# A nanobody against a pilus usher protein

Our target is an outer membrane usher from Enterobacteriaceae, a protein that assembles fimbriae, or pili, at the cell surface.

The target sequence, possibly a single domain of the protein: DFMSMSEYLDARYYGGRVGNNKEMYTITFNQQFRDIGLSLYLNYDHQTYWDRPANDRYNLTLSRYFDIGRFRNLSLSLTGYRNKYENTNDDGMYLSLSLPWGQGANLSYSATVNRYDSSQRVGYYDRLDEHSNYQLNVGSARNGANFSGYYSREGDVAQLSANASYQ

The starting nanobody: QVQLQESGGGLVQAGGSLRLSCAASGSTSGIIEVGWYRQAPGKEREQVAGITKDGKTDYADSVKGRFTISRDNDTVYLQMNSLKPEDTAVYYCAALSRDDKYPWDLEDYWGQGTQVTVSS

The site spans several strands bearing the target's Tyr49, Tyr81, Tyr85 and Tyr94, and loops carrying Asp51, Arg52, Arg115 and Tyr116. Numbering is sequential along each chain, without an antibody scheme.

Every structure and outcome here comes from a model's prediction, and nothing is measured. Each round makes substitutions in the best binder so far, which we call the template.

## CDR1 and CDR3 around the target's Tyr85

Round one changes serine 29 to alanine and glutamate 33 to aspartate, both in CDR1. Ser29 has no lasting contact, while Glu33 rests on the target's Tyr85 and hydrogen-bonds to its Asn87. Predicted affinity rises, and both substitutions enter the template. Asp33 keeps Tyr85 and gives up the hydrogen bond, and Ala29 stays clear of the target. The contacts don't explain the gain, and we can't credit either substitution alone.

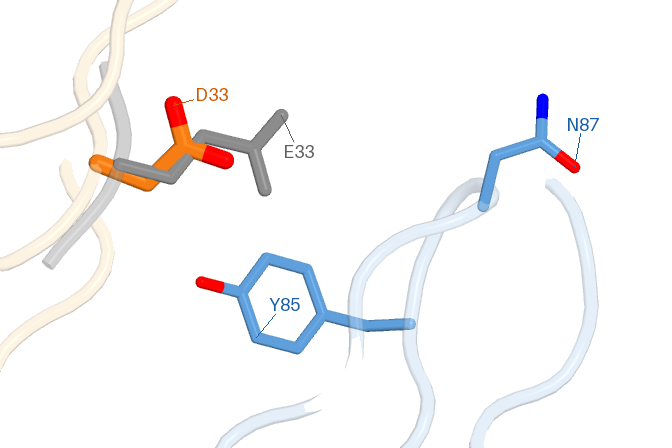
Glutamate 33 to aspartate, with the old side chain gray, the new one orange, and the target's Tyr85 and Asn87 blue. In every panel, a dashed line is a polar contact in that particular model; the discussion ignores those that don't recur across predictions.

Round two takes leucine 96 to valine in CDR3, where the leucine also lies against the target's Tyr85. The variant scores below the template. Val96 makes no stable contact, and the binder's Trp110 leaves the target's Asn20. Valine is probably too short to reach the aromatic ring.

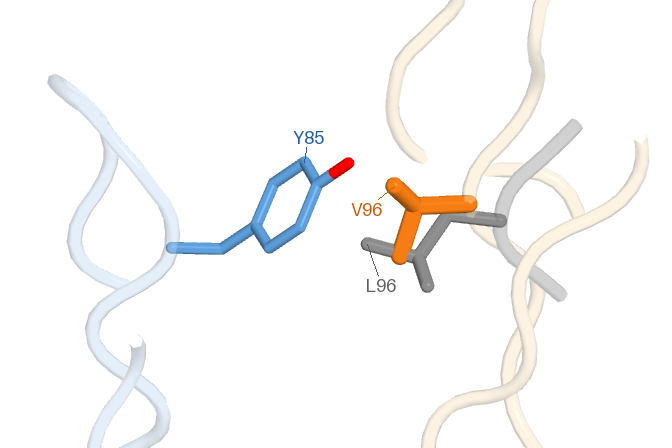
Leucine 96 to valine, beside the target's Tyr85.

## CDR2 and the body of CDR3

Round three pairs aspartate 54 to tyrosine, in CDR2, with tyrosine 102 to serine, in CDR3. Asp54 forms a salt bridge with the target's Arg115 and touches its Tyr116, while Tyr102 leans on the target's Tyr94. By the model, this design is far less likely to bind. It has no reliable placement, so we can't tell which substitution does the harm.

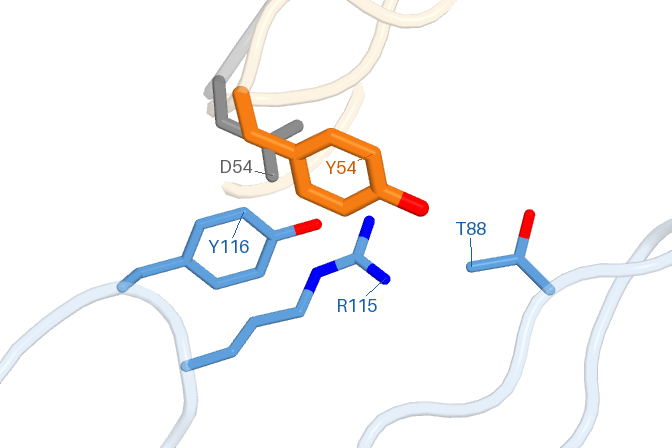
Aspartate 54 to tyrosine, laid onto the template's pose near the target's Thr88, Arg115 and Tyr116.

In round four we change aspartate 108 to glutamate, at a CDR3 position that pairs with the target's Arg52. Predicted affinity holds about level, and the template stays. Glu108 keeps the salt bridge, although the binder's Trp110 loses the target's Asn20. Apparently either length of acid can serve this flexible arginine.

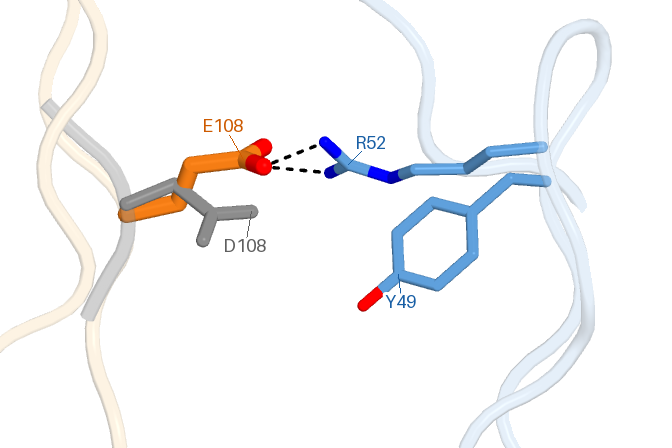
Aspartate 108 to glutamate, with the target's Tyr49 and Arg52.

Round five stays in CDR3, with aspartate 100 to asparagine and leucine 106 to phenylalanine. Asp100 only grazes the target's Arg121, and Leu106 sits against the target's Asn83. The pair is predicted to weaken binding greatly, and the model finds no convincing complex. A rigid ring may fit poorly against the strands, though the lost charge could also matter.

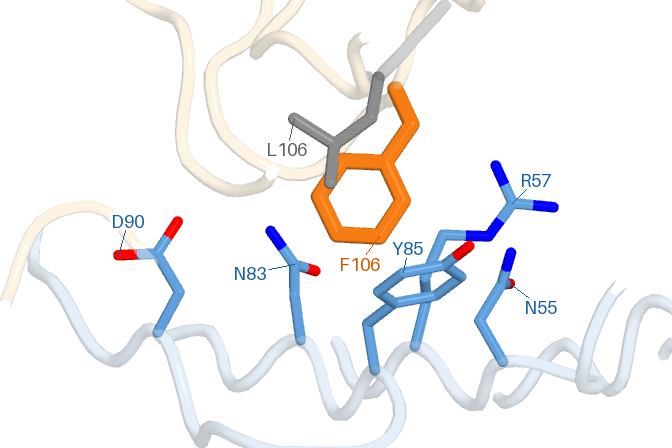
Leucine 106 to phenylalanine, among the target's Asn55, Arg57, Asn83, Tyr85 and Asp90.

Round six changes aspartate 54 to phenylalanine, replacing the acid that bridges to the target's Arg115 and touches its Tyr116. This design scores above the template and takes its place. Phe54 lies against the target's Thr88, Arg115 and Tyr116, while the binder's Ile32 comes off the target's Tyr85. Aromatic rings pack well with arginine and tyrosine, which plausibly outweighs the salt bridge. Round three's loss may therefore reflect tyrosine's extra hydroxyl or the serine at 102.

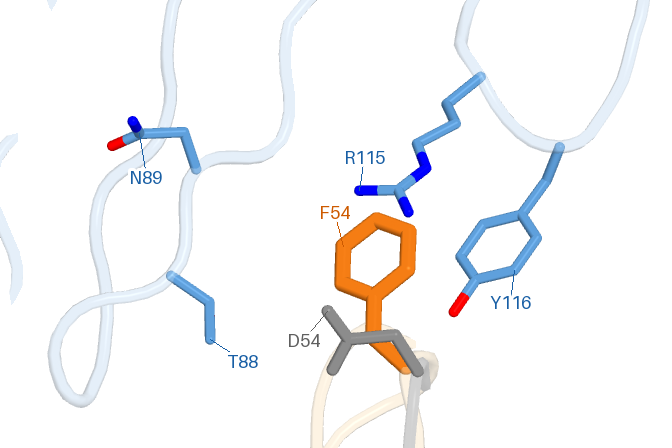
Aspartate 54 to phenylalanine, with the old binder laid onto the new pose by the target's Thr88, Asn89, Arg115 and Tyr116.

## Around the target's Arg52 and Tyr116

Round seven combines aspartate 33 to glutamine with alanine 95 to aspartate. In this template, Asp33 touches the target's Tyr85 and also forms a salt bridge with its Arg52, which Ala95 of CDR3 just brushes. Predicted affinity falls sharply. The nanobody docks differently, and neither new residue holds a contact. Losing the acid at 33 or placing a charge at the base of CDR3 could each be responsible.

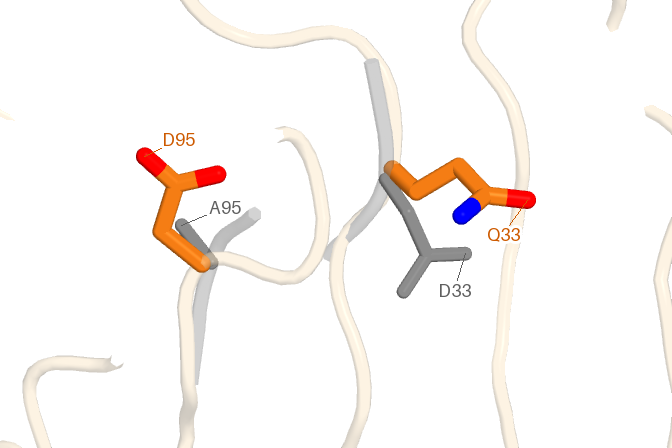
Aspartate 33 to glutamine and alanine 95 to aspartate, with the old binder laid onto the new pose and no target residue near enough to draw.

Round eight takes lysine 53 to isoleucine in CDR2, where the lysine lies along the target's Tyr116. The variant scores far below the template. Ile53 still meets Tyr116, but the binder's Asp33 and Leu96 both lose the target's Arg52. The cost may thus be indirect, through a looser hold on that arginine.

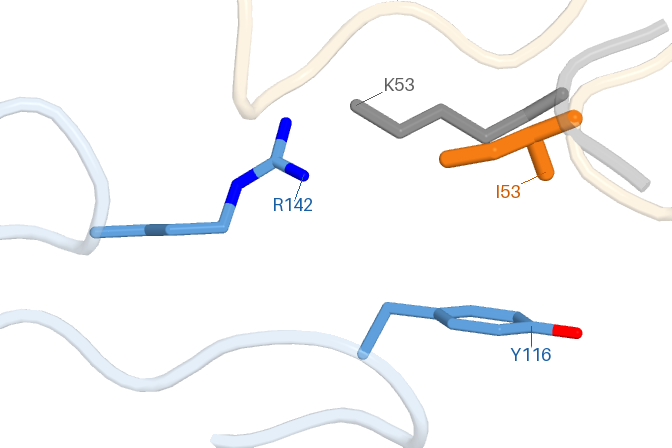
Lysine 53 to isoleucine, with the target's Tyr116 and Arg142.

For round nine, the substitutions are alanine 95 to glycine and leucine 106 to valine. Ala95 skims the target's Arg52, and Leu106 nestles among the target's Asn55, Arg57 and Asn83. Binding is predicted to weaken severely, with no dependable docking. Glycine may loosen the base of CDR3, or valine may fall short of the strands.

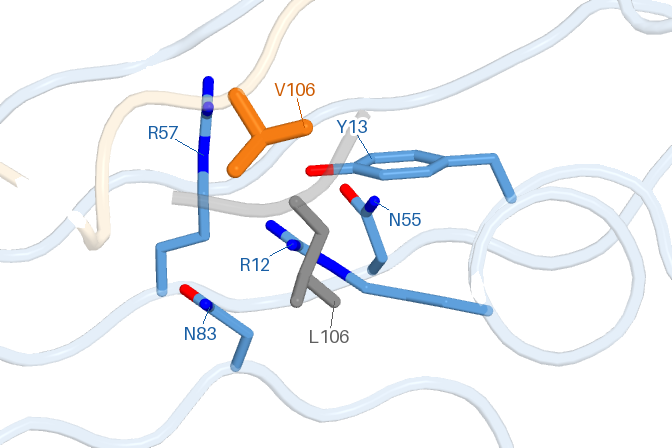
Leucine 106 to valine, with the target's Arg12, Tyr13, Asn55, Arg57 and Asn83.

Round ten joins glycine 26 to isoleucine, in CDR1, with alanine 95 to glycine. The old residues make only glancing contact, with the target's Asn143 and Arg52 respectively. The model finds this design much less likely to bind and cannot place it confidently. Gly95 is shared with round nine, which casts suspicion on it, but it is never tested alone.

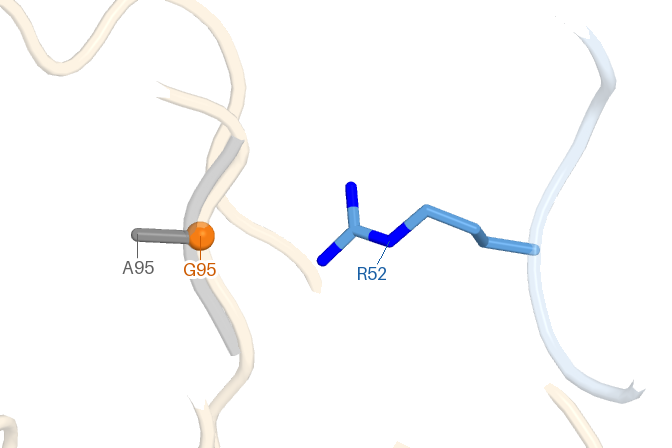
Alanine 95 to glycine, laid onto the template's pose beside the target's Arg52.

Round eleven changes only aspartate 33 to valine, at the position touching the target's Arg52 and Tyr85. Predicted affinity drops steeply, and no trustworthy pose emerges. Here the loss belongs to one substitution. A branched hydrophobic side chain seems a poor substitute for an acid next to an arginine.

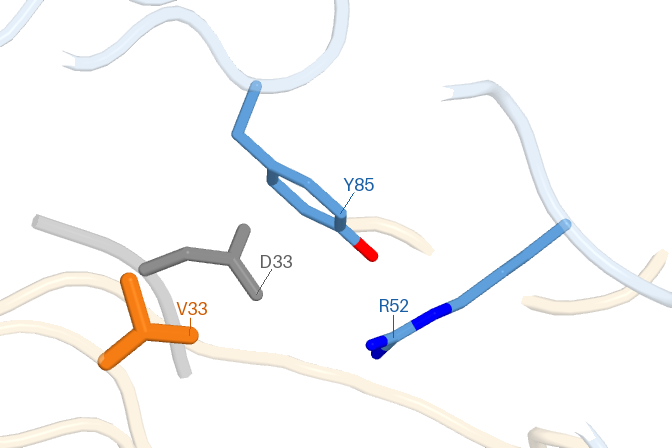
Aspartate 33 to valine, with the target's Arg52 and Tyr85.

Round twelve takes aspartate 33 to tyrosine and phenylalanine 54 to aspartate. Asp33 engages the target's Arg52 and Tyr85, and Phe54 covers the target's Thr88, Arg115 and Tyr116. The result scores far below the template. In a shifted pose, Tyr33 touches the target's Tyr85 and hydrogen-bonds to its Glu86, and Asp54 regains its salt bridge. Meanwhile the binder's Tyr37 and Leu96 leave the target's Asp51 and Arg52. Undoing round six probably costs something, and the bulk at 33 may displace the nanobody.

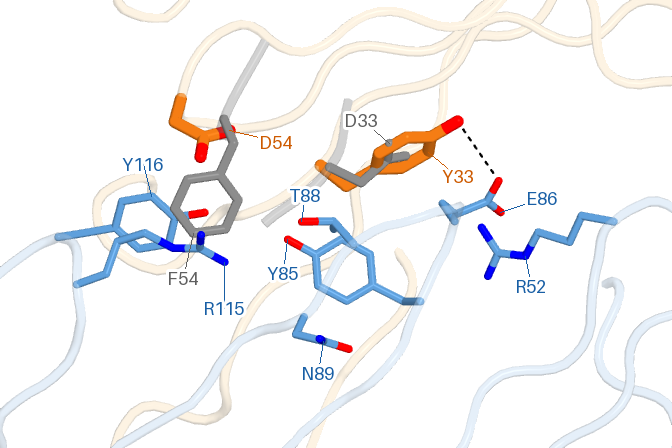
Phenylalanine 54 to aspartate and aspartate 33 to tyrosine, with target residues including Arg52, Tyr85, Glu86, Arg115 and Tyr116.

Round thirteen combines lysine 53 to isoleucine with leucine 96 to methionine. Lys53 contacts the target's Tyr116, and Leu96 the target's Arg52 and Tyr85. Together they are predicted to strengthen binding, and both join the template. Ile53 keeps Tyr116, while Met96 holds both of leucine's partners and adds the target's Tyr49. The binder's Asp33 loses its salt bridge, and its Tyr37 leaves the target's Asp51.

Only Met96 separates this design from round eight, so it accounts for the recovery, probably because its longer, flexible chain keeps Arg52 covered. Whether Ile53 helps alongside it remains unknown.

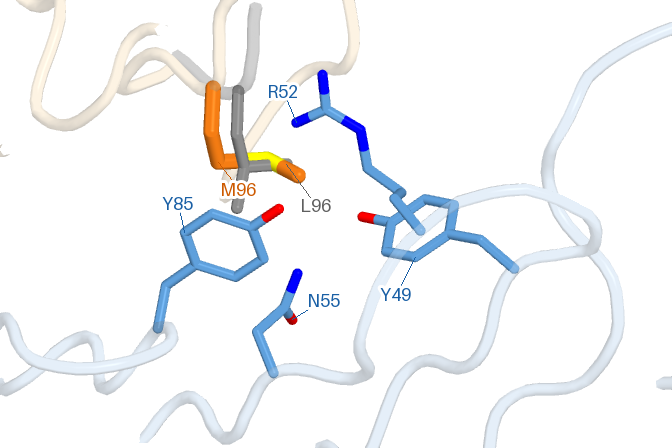
Leucine 96 to methionine, among the target's Tyr49, Arg52, Asn55 and Tyr85.

## CDR2 and the target's Glu86 loop

Round fourteen changes threonine 52 to lysine and aspartate 58 to asparagine, both in CDR2. Thr52 hardly reaches the target's Thr88, and Asp58 sits near the like-charged Glu86 of the target. The design scores about even with the template, which we keep. Lys52 forms a salt bridge with Glu86 and touches the target's Tyr85 and Thr88, while Asn58 removes the charge repulsion. The binder's Asp33 regains its salt bridge, but its Trp110 loses the target's Asp51. Exposed charge pairs may gain little over contact with water.

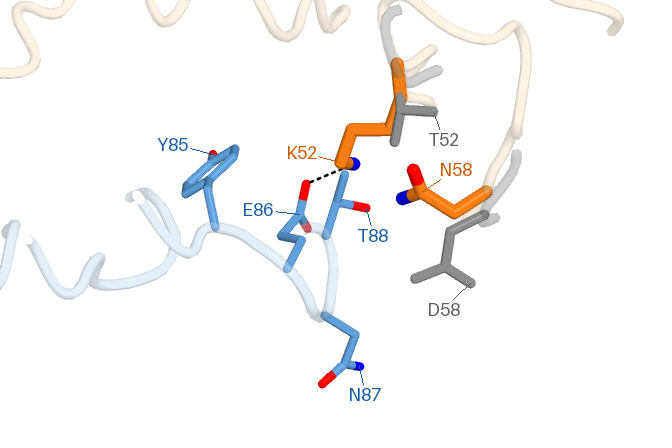
Threonine 52 to lysine and aspartate 58 to asparagine, with the target's Tyr85, Glu86, Asn87 and Thr88.

Round fifteen brings aspartate 33 to methionine and threonine 52 to leucine. Asp33 rests on the target's Tyr85, and Thr52 lightly touches the target's Thr88. Predicted affinity plunges, and the model settles on no clear pose. That fits a preference for an acid at 33, although Leu52 may share the blame.

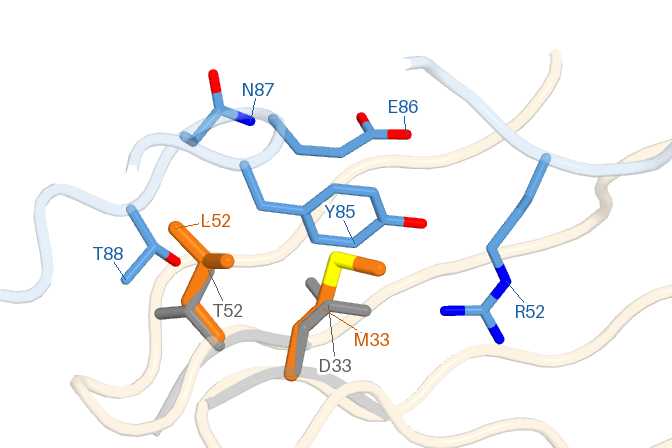
Aspartate 33 to methionine and threonine 52 to leucine, laid onto the template's pose near the target's Arg52 and Tyr85 through Thr88.

Round sixteen takes threonine 52 to glutamine and tyrosine 102 to phenylalanine. Thr52 grazes the target's Thr88, and Tyr102 has no persistent partner in this template. Predicted binding is essentially unchanged, so the template stands. Gln52 touches the target's Asn87 and hydrogen-bonds to its Thr88, Phe102 stays free, and the binder's Trp110 loses the target's Asp51. Extra polar contacts with this loop again seem to bring no net benefit.

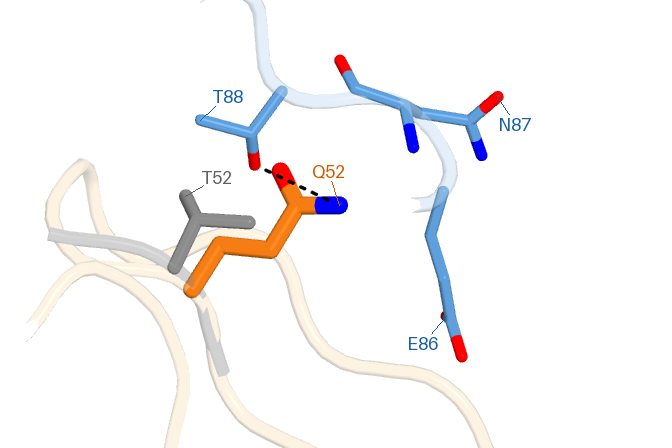
Threonine 52 to glutamine, with the target's Glu86, Asn87 and Thr88.

## The whole interface

The best design is the template from round thirteen, carrying Ala29, Asp33, Ile53, Phe54 and Met96. It scores far above the start, and the model is moderately confident in its interface.

Its sequence: QVQLQESGGGLVQAGGSLRLSCAASGSTAGIIDVGWYRQAPGKEREQVAGITIFGKTDYADSVKGRFTISRDNDTVYLQMNSLKPEDTAVYYCAAMSRDDKYPWDLEDYWGQGTQVTVSS

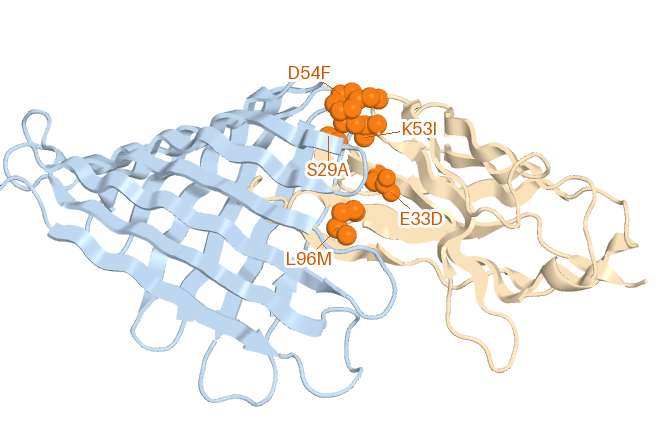
The final complex, with the target pale blue, the binder pale orange, and side chains that differ from the start as orange spheres.

So what does this target want? The predictions favor broad packing against its tyrosines and arginines: phenylalanine at binder position 54 for the target's Arg115 and Tyr116, and methionine at 96 for its Tyr49, Arg52 and Tyr85. They favor a small acid at 33, even though its salt bridge comes and goes, and accept either acid at 108.

The binder's Arg98, Pro103 and Trp104 cover the strands around the target's Tyr81, and framework Arg45 pairs with the target's Asp51, though none of these is varied. On the evidence of paired substitutions only, the binder's Ala95 and Leu106 are best kept.

The predictions argue against uncharged residues at 33, a shorter side chain at 96, and isoleucine at 53 without methionine at 96.